Engineer: The surface our antibody Fv covers on methionine--tRNA ligase is a patch of strands and neighbouring loops, with hydrophobic side chains set among charged ones.

The target sequence is: MPLPEINLEDFQKIDLRVGEILAVERLEGTNKLLVLQVNLGDEERTLVAGLAPYYSPEEMVGKKIIVLANLKPANIRGIKSQGMLLAADDGQGTVSFLTLNRDMPPGSKVR

The starting design is: VH: QVQLQQSGAELSKPGASVKMSCKASGYTSIIYQFHWIKQRPGQGLEWIGYIRIFSGQTEYNQNFKDKATLTADKSSSTAYMELSSLTSEDSAVYYCARLKYSIDYWGQGTTLTVSS VL: DIQLTQSPSSLAVSAGDNVTMSCKSSQSLKDKFDGGNSLAWYQQKPGQSPKLLIYWGYTRYSGVPDRFTGSGSGTDFTLTISRVQVEDLAIYYCHQAYSTNTFGGGTKLEIK

Modelled complex:
């Protein structure tokens, strides 16, 4: 049931950063997709996330998130997604994206 | 009600540069990519690249990365394309087009003639 | 880069005929997130800018007559025009946005 153990060096391969949501729009014609513009400090990125059932665009703008920044980019419905927002899922219809209990600048490393 | 207004026809000499514009009237969104597409007389459509006006982010067709430079002015909702080191091969109609989910709205085109 | 191969390069039909044209991709255009296909079809009438007909493989753009139908998935896509009309004289292009952007070479439709 649990995933296999990994070494610390395996975790060190993933680049997690604090992001700030600058703008959010629904991708019309889909049930689940939001398009996010995210500030990572030195750059801005576009993320596509399956959060539309759980969040309105208005409530997400300005929030801090945790971004997997070194995921290979993928085009989703013609929109290039440059990373992944991390979220928790209880398996019972609730999804909550990860944030910070104390504020940190966009681009801060997560370890 | 979005309209793409492209700048007028250009007549240029070989070796020169030209900068053309595409003004989006109306509302802009973070989804929008503004694409540039080349079409020589009697030929097909050739993708040059795009820019996101909101962020300034660009992506280029590798064949055009040394030919075209894409910029934008967010405050005026205007995208620009500069073509450098012009040759007769650059004589074409250049379209500016908006992508929301796919390229769904095209400007009228800017005709460039490079006299040889 | 992804290559799109359209066939036939041209065809001529009578008004009222049904026509089918093909777009084949060198790689699958089906994304892993929700299975959407980043393929579109465009119509370019003589002297005009292209117009979007179909996006995401089969979704008809607003205002496009229902006689235009997109189908297929992955690497093989088809545009079908039922009961062709004289005003359908055009070159039809497919386009992918799965990885960068690519247009196909076009299929020229003539009405005899």
């Amino acid at each position: 049931m649990p995933l296999p153990e990994i070494n610390l060096e395996d975790f060190q391969k993933i680049d997690l950063r604090v992001g700030e949501i600058l703008a959010v729009e629904r991708l019309e014609g889909t049930n689940k997709l939001l398009v996010l513009q995210v500030n990572l400090g030195d750059e801005e990125r576009t993320l596509v996330a399956g959060l539309a059932p759980y969040y309105s665009p208005e409530e997400m703008v300005g929030k801090k998130i945790i971004v997997l920044a070194n995921l290979k980019p993928a085009n989703i419905r013609g929109i290039k997604s440059q990373g992944m927002l991390l979220a928790a899922d209880d398996g019972q219809g609730t999804v909550s994206f990860l944030t910070l209990n104390r504020d940190m600048p966009p681009g801060s490393k997560v370890r | 009600q979005v309209q793409l207004q492209q700048s007028g026809a250009e007549l240029s000499k070989p070796g020169a540069s030209v900068k053309m514009s595409c003004k989006a009237s109306g509302y802009t969104s973070i989804i929008y990519q503004f694409h540039w597409i080349k079409q020589r007389p009697g030929q097909g459509l050739e993708w040059i690249g795009y820019i996101r006006i909101f962020s300034g982010q660009t992506e280029y067709n590798q064949n055009f990365k040394d030919k075209a430079t894409l910029t934008a002015d967010k405050s005026s909702s205007t995208a620009y394309m500069e073509l450098s080191s012009l040759t007769s091969e650059d004589s074409a109609v250049y379209y500016c087009a908006r992508l929301k989910y796919s390229i769904d709205y095209w400007g009228q085109g800017t005709t460039l003639t490079v006299s040889s | 880069d992804i290559q799109l191969t359209q066939s036939p390069s041209s065809l001529a039909v009578s008004a009222g005929d049904n026509v089918t044209m093909s777009c084949k991709s060198s790689q699958s255009l089906k994304d892993k997130f929700d299975g959407g296909n980043s393929l579109a079809w465009y119509q370019q009438k003589p002297g005009q800018s292209p117009k979007l007909l179909i996006y995401w493989g089969y979704t008809r753009y607003s205002g496009v007559p229902d006689r235009f139908t997109g189908s297929g998935s992955g690497t093989d896509f088809t545009l079908t025009i039922s009961r062709v009309q004289v005003e359908d004289l055009a070159i039809y292009y497919c386009h992918q946005a799965y990885s960068t952007n690519t247009f196909g070479g076009g299929t020229k439709l003539e009405i005899k």

Numbering runs sequentially along each chain. H: marks the heavy chain, L: the light chain, and target residues have no prefix. How does the antibody sit?

Analyst: All structures here are models, so every effect on binding is computed rather than measured. The heavy chain lies over E25, E28, V35 and Q37, while the light chain mainly meets the stretch from N75 to G78.

Engineer: The first step is H:I31S/L:D31N. What do those residues touch, and what happens?

Analyst: H:I31 packs against E25 and V35, and L:D31 grazes N75, I76 and R77. The variant is predicted to bind much worse, with no reliable placement on the target. Serine may give up useful hydrophobic cover over V35, but either mutation could contribute.

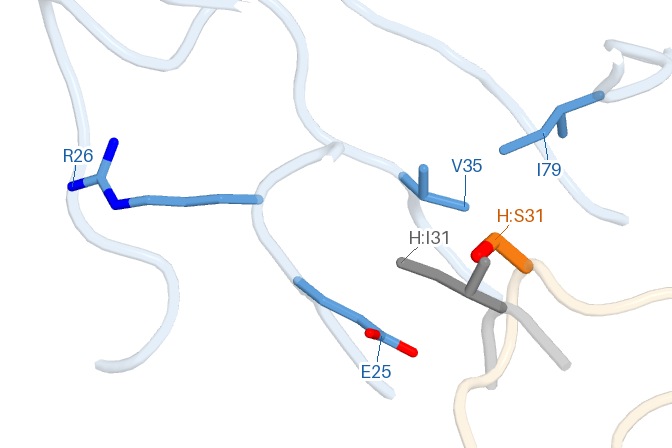
H:I31S near target E25, R26, V35 and I79, with the old side chain gray, the new one orange and the target blue, as in every close-up. Dashes in these pictures mark polar contacts in a single prediction; only those that persist from model to model count as bonds in the text.

Engineer: Back on the starting design, what about H:I30V/H:I31V/H:F54L/L:D31L?

Analyst: H:I30 rests on A23 and Q37, H:I31 on E25 and V35, and H:F54 on Q37, while L:D31 skims N75 through R77. By the model, this version is far less likely to bind, and its position is uncertain. The heavy-chain mutations all stay hydrophobic but shrink, which could loosen the fit across the strands.

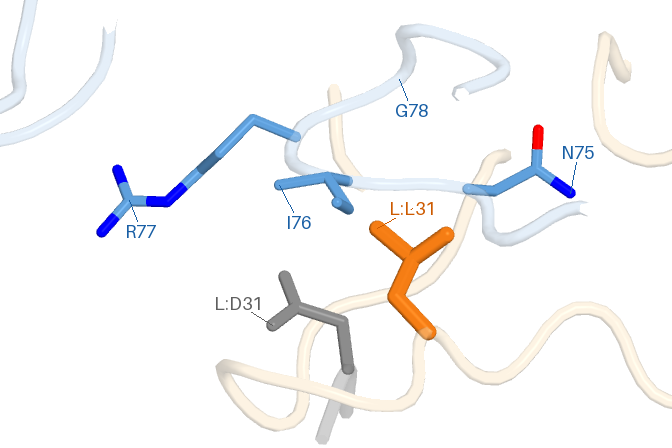
L:D31L beside target N75, I76, R77 and G78.

Engineer: And H:S29G/H:L99V/L:D31Y?

Analyst: H:S29 hydrogen-bonds to E25. H:L99 only brushes G78 and I79, as L:D31 does N75 through R77. Predicted binding is much worse, and no dependable complex emerges. Glycine has no hydroxyl to offer E25, and tyrosine may crowd the light-chain loop, though neither effect is isolated.

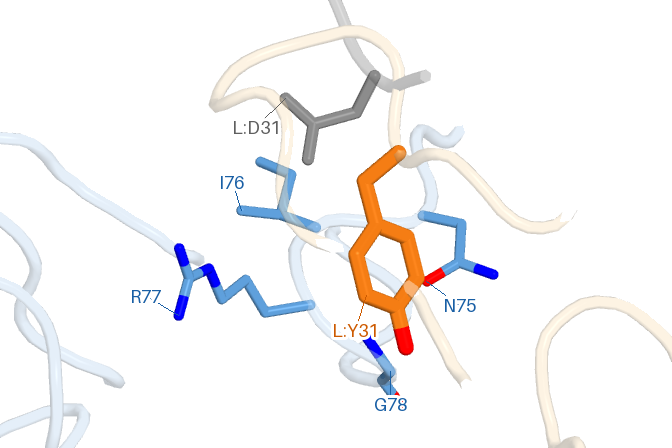
L:D31Y with target N75, I76, R77 and G78.

Engineer: How does H:I31N/H:K100R/H:Y101L/L:S38T fare?

Analyst: H:I31 covers E25 and V35, and H:K100 forms a salt bridge with E28. H:Y101 lies against L27 and E28, hydrogen-bonding to the latter's side chain and backbone. L:S38 bonds to the G78 backbone. The combination is predicted to bind far worse, without a settled pose. So many contacts are disturbed together that the cause stays open.

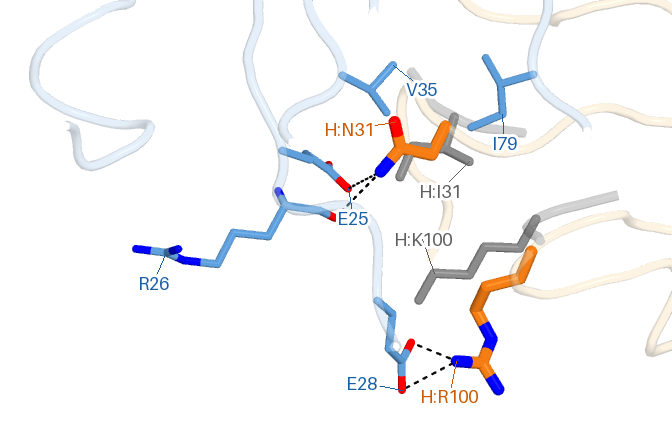
H:I31N/H:K100R among target E25, R26, E28, V35 and I79.

Engineer: What comes of H:I30Q/H:Q33T/H:Y101W/L:G36Q?

Analyst: H:I30 sits against A23 and Q37, and H:Y101 against L27 and E28. H:Q33 is just within reach of G78, and L:G36 of R77. The model makes this variant much less likely to bind and cannot place it with confidence. Tryptophan and glutamine may be too bulky where tyrosine and glycine sit, but that is conjecture.

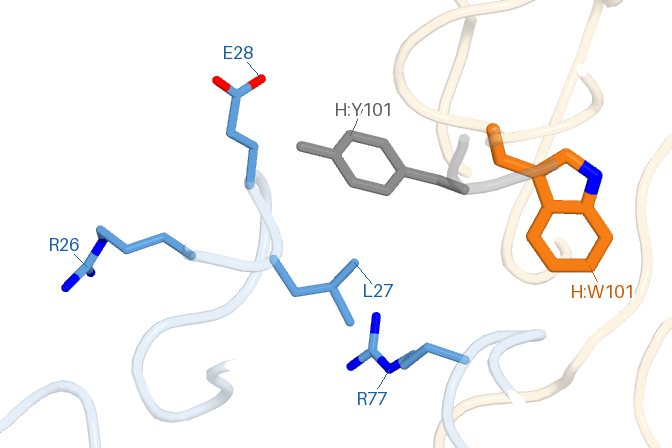
H:Y101W overlaid on the earlier design's pose, with target R26, L27, E28 and R77.

Engineer: Suppose the step is just H:I31S/H:Y101L.

Analyst: That replaces the isoleucine over E25 and V35 and the tyrosine bonded to E28. This pair is predicted to bind much worse, again with no trustworthy pose. Weakening neighbouring contacts at once may be more than this design can absorb. The starting sequence remains the working design.

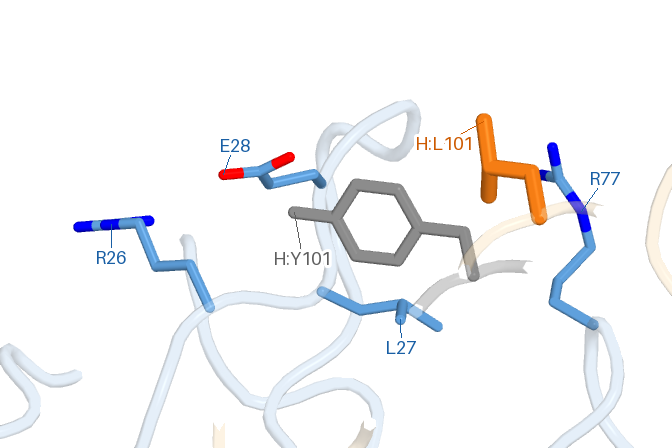
H:Y101L near target R26, L27, E28 and R77.

Engineer: What about H:L99S/H:Y101V/L:Y98L?

Analyst: H:L99 grazes G78 and I79, H:Y101 engages L27 and E28, and L:Y98 hydrogen-bonds to N75 through its backbone. Predicted binding is about the same, so the working design stays.

H:S99 makes no lasting contact, H:V101 packs on L27 without bonding to E28, and L:L98 keeps the backbone bond. Elsewhere, H:I31 gains L27 and H:Q33 bonds to the G78 backbone, while H:I30 loses Q37 and L:A97 loses its bond to N75. The gains may offset the losses, and the tyrosine's bonds to E28 appear dispensable here.

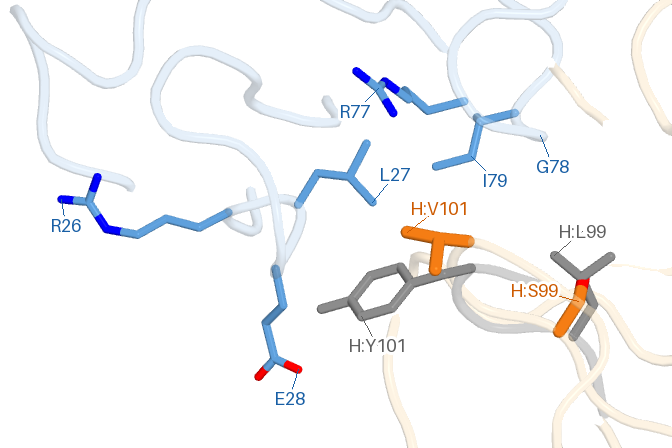
H:Y101V/H:L99S with target R26, L27, E28, R77, G78 and I79.

Engineer: Next comes H:F54Y/H:S55N/L:S99D.

Analyst: H:F54 packs against Q37. H:S55 lightly touches Q37 and E44, and L:S99 lightly touches N75. This variant is predicted to bind better and becomes the working design.

H:Y54 still rests on Q37, while H:N55 and L:D99 remain marginal, near Q37 and N75 respectively. H:I31 picks up L27 and H:Q33 bonds to the G78 backbone, but H:I30 leaves Q37 and H:Q57 loses a hydrogen bond to Q82. Tyrosine keeps the ring and adds polarity, which may suit a glutamine neighbour. Still, the same new contacts appear in the previous step without benefit, so contacts alone don't explain the gain.

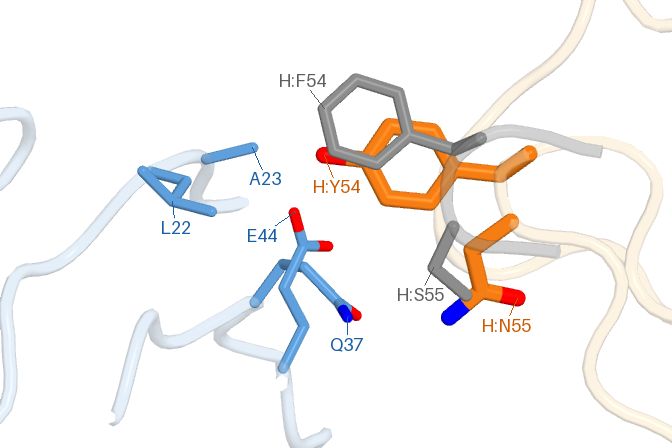
H:F54Y/H:S55N beside target L22, A23, Q37 and E44.

Engineer: On that working design, what does H:S29Q/H:I31L/H:N55D/L:Y98F do?

Analyst: H:S29 bonds to E25, and H:I31 now spans E25, L27 and V35. H:N55 brushes Q37, and the L:Y98 backbone bonds to N75. Binding becomes far less likely, by the model, and no pose is convincing. Glutamine may be too long for serine's bond, and leucine branches differently from isoleucine, but the four mutations can't be separated.

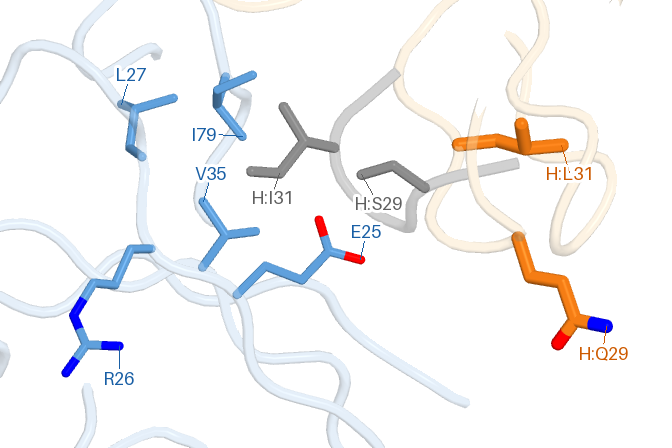
H:I31L/H:S29Q superimposed on the earlier design's pose, with target E25, R26, L27, V35 and I79.

Engineer: And L:D31N/L:S38T?

Analyst: At this point L:D31 skims N75 and R77, and L:S38 skims R77 and G78. The pair is predicted to bind better, and both mutations join the working design.

L:T38 packs against R77, while L:N31 lightly touches N75, I76 and R77. Threonine's extra methyl plausibly suits the hydrocarbon stem of the arginine, though the credit is shared. Both mutations also occur in earlier unfavorable combinations, which shows how little a group's result says about each member.

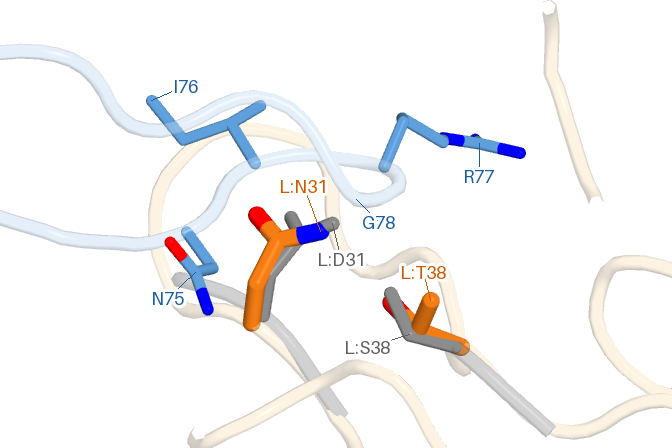
L:D31N/L:S38T against target N75, I76, R77 and G78.

Engineer: What happens with H:Y27N/L:D34K?

Analyst: H:Y27 has no persistent target contact, and L:D34 forms a salt bridge with R77. The prediction is for much worse binding, with no reliable placement, so neither is kept. Lysine puts a positive charge where an acid pairs with arginine, making repulsion a likely cause. Losing H:Y27 could also unsettle its own loop.

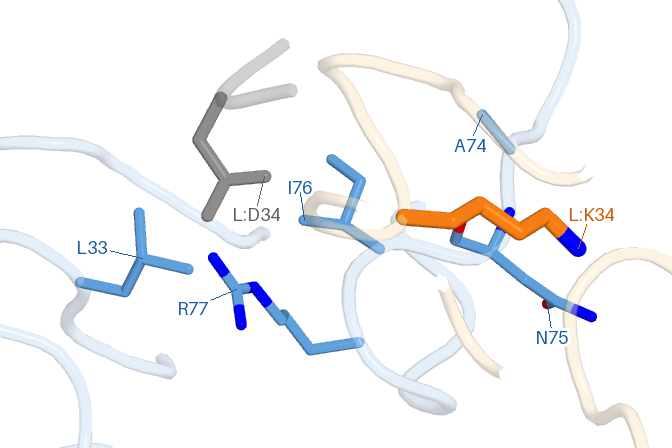
L:D34K laid onto the earlier design's pose, near target L33, A74, N75, I76 and R77.

Engineer: How about H:Y32E/H:Y101L/L:F33L/L:G36A?

Analyst: H:Y32 makes no regular contact, and H:Y101 by now only grazes E28 and R77. L:F33 packs against the target's L33, A49, G50 and I76, and L:G36 brushes R77. The model rates this variant more likely to bind, and all four mutations carry forward.

L:L33 settles against target L33, V48 and I76, L:A36 packs on R77, and L:N31 now packs on I76. H:L101 rests on E28, H:E32 stays off the target, and H:K100 loses its salt bridge to E28. Closer nonpolar packing around I76 and R77 may outweigh that loss. H:Y101L may also cost less here because the tyrosine is already contributing little.

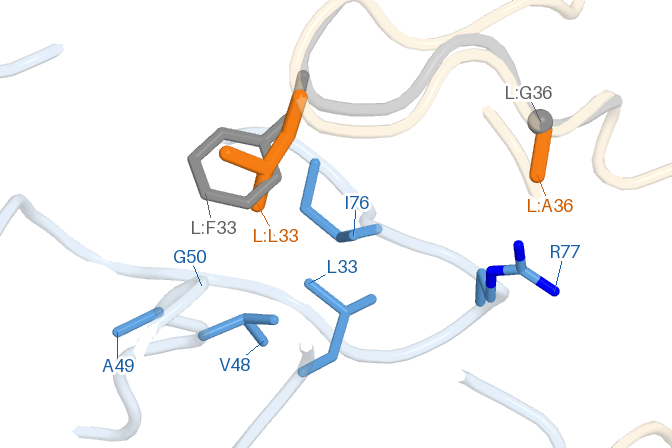
L:F33L/L:G36A amid target L33, V48, A49, G50, I76 and R77.

Engineer: Then there is L:N31W/L:D34N.

Analyst: L:N31 lies against I76, and L:D34 pairs with R77. This variant is predicted to bind far worse and has no credible pose, leaving the working design unchanged. Asparagine removes the charge needed for the salt bridge, and tryptophan may overfill the space by I76. Either could be responsible.

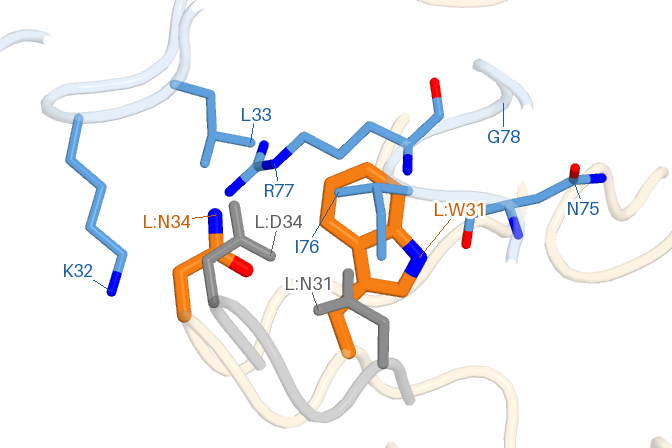
L:N31W/L:D34N overlaid on the earlier design's pose, with target K32, L33, N75, I76, R77 and G78.

Engineer: What does H:K100R/L:Y98H give?

Analyst: H:K100 now just reaches L27 and E28, and L:Y98 just reaches N75. Predicted binding is better, and this becomes the working design.

H:R100 restores the salt bridge with E28, while L:H98 remains peripheral at N75. Arginine's longer reach and broad charged end probably help it meet the glutamate, although the histidine may contribute too.

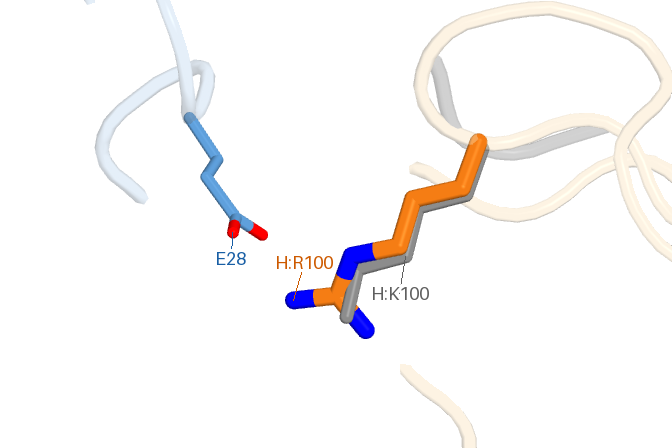
H:K100R beside target E28.

Engineer: And H:I31S/H:L99N?

Analyst: H:I31 packs across E25, L27 and V35, and H:L99 grazes I79. By the model, the variant is about as likely to bind, so it is not adopted.

H:S31 hydrogen-bonds to E25 and still packs on V35. H:N99 brushes G78, and L:W56 gains contact with L27. The new bond may compensate for lost bulk. Since H:I31S also appears in two strongly unfavorable steps on the starting design, its tolerance seems to depend on the rest of the interface.

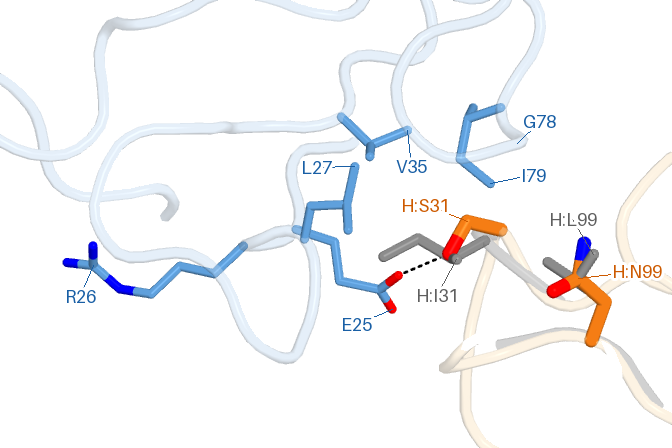
H:I31S/H:L99N near target E25, R26, L27, V35, G78 and I79.

Engineer: Which design is best overall?

Analyst: The working design reached with H:K100R/L:Y98H. It is predicted to bind far better than the start, with a confidently modelled interface. It carries H:Y32E/H:F54Y/H:S55N/H:K100R/H:Y101L and L:D31N/L:F33L/L:G36A/L:S38T/L:Y98H/L:S99D.

Its sequence is: VH: QVQLQQSGAELSKPGASVKMSCKASGYTSIIEQFHWIKQRPGQGLEWIGYIRIYNGQTEYNQNFKDKATLTADKSSSTAYMELSSLTSEDSAVYYCARLRLSIDYWGQGTTLTVSS VL: DIQLTQSPSSLAVSAGDNVTMSCKSSQSLKNKLDGANTLAWYQQKPGQSPKLLIYWGYTRYSGVPDRFTGSGSGTDFTLTISRVQVEDLAIYYCHQAHDTNTFGGGTKLEIK

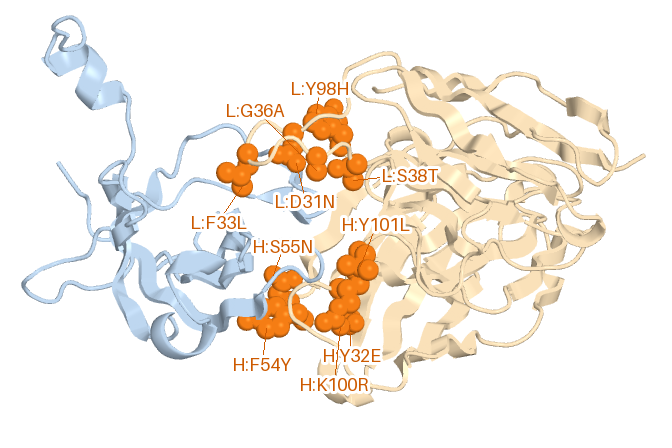
The whole final complex, with the target pale blue, the binder pale orange and side chains that differ from the start as orange spheres.

Engineer: So what does this target want from a binder?

Analyst: On the light-chain side, the predictions favor surrounding R77, with an acid at L:34 for its charge and packing from small side chains at L:A36 and L:T38 and the ring of L:W56. Leucine at L:33 suits the hydrophobic patch of target L33, V48 and I76. A modest asparagine at L:31 adds to the I76 contact, and the L:A97 backbone bonds to N75.

On the heavy-chain side, they favor arginine at H:100 against E28, with leucine beside it at H:101. H:S29 bonds to E25, and isoleucines at H:30 and H:31 cover the strands around V35, though serine can serve at H:31 in the optimized setting. Tyrosine at H:54 rests on Q37, H:R52 bonds to Q37 and T46, and H:Q33 bonds to the G78 backbone.

The predictions argue against removing or reversing the charge at L:34, putting large hydrophobic residues at L:31, replacing H:S29, or shrinking several heavy-chain contacts together. Each warning comes from combined mutations, so it marks a risk rather than a fixed rule for one position.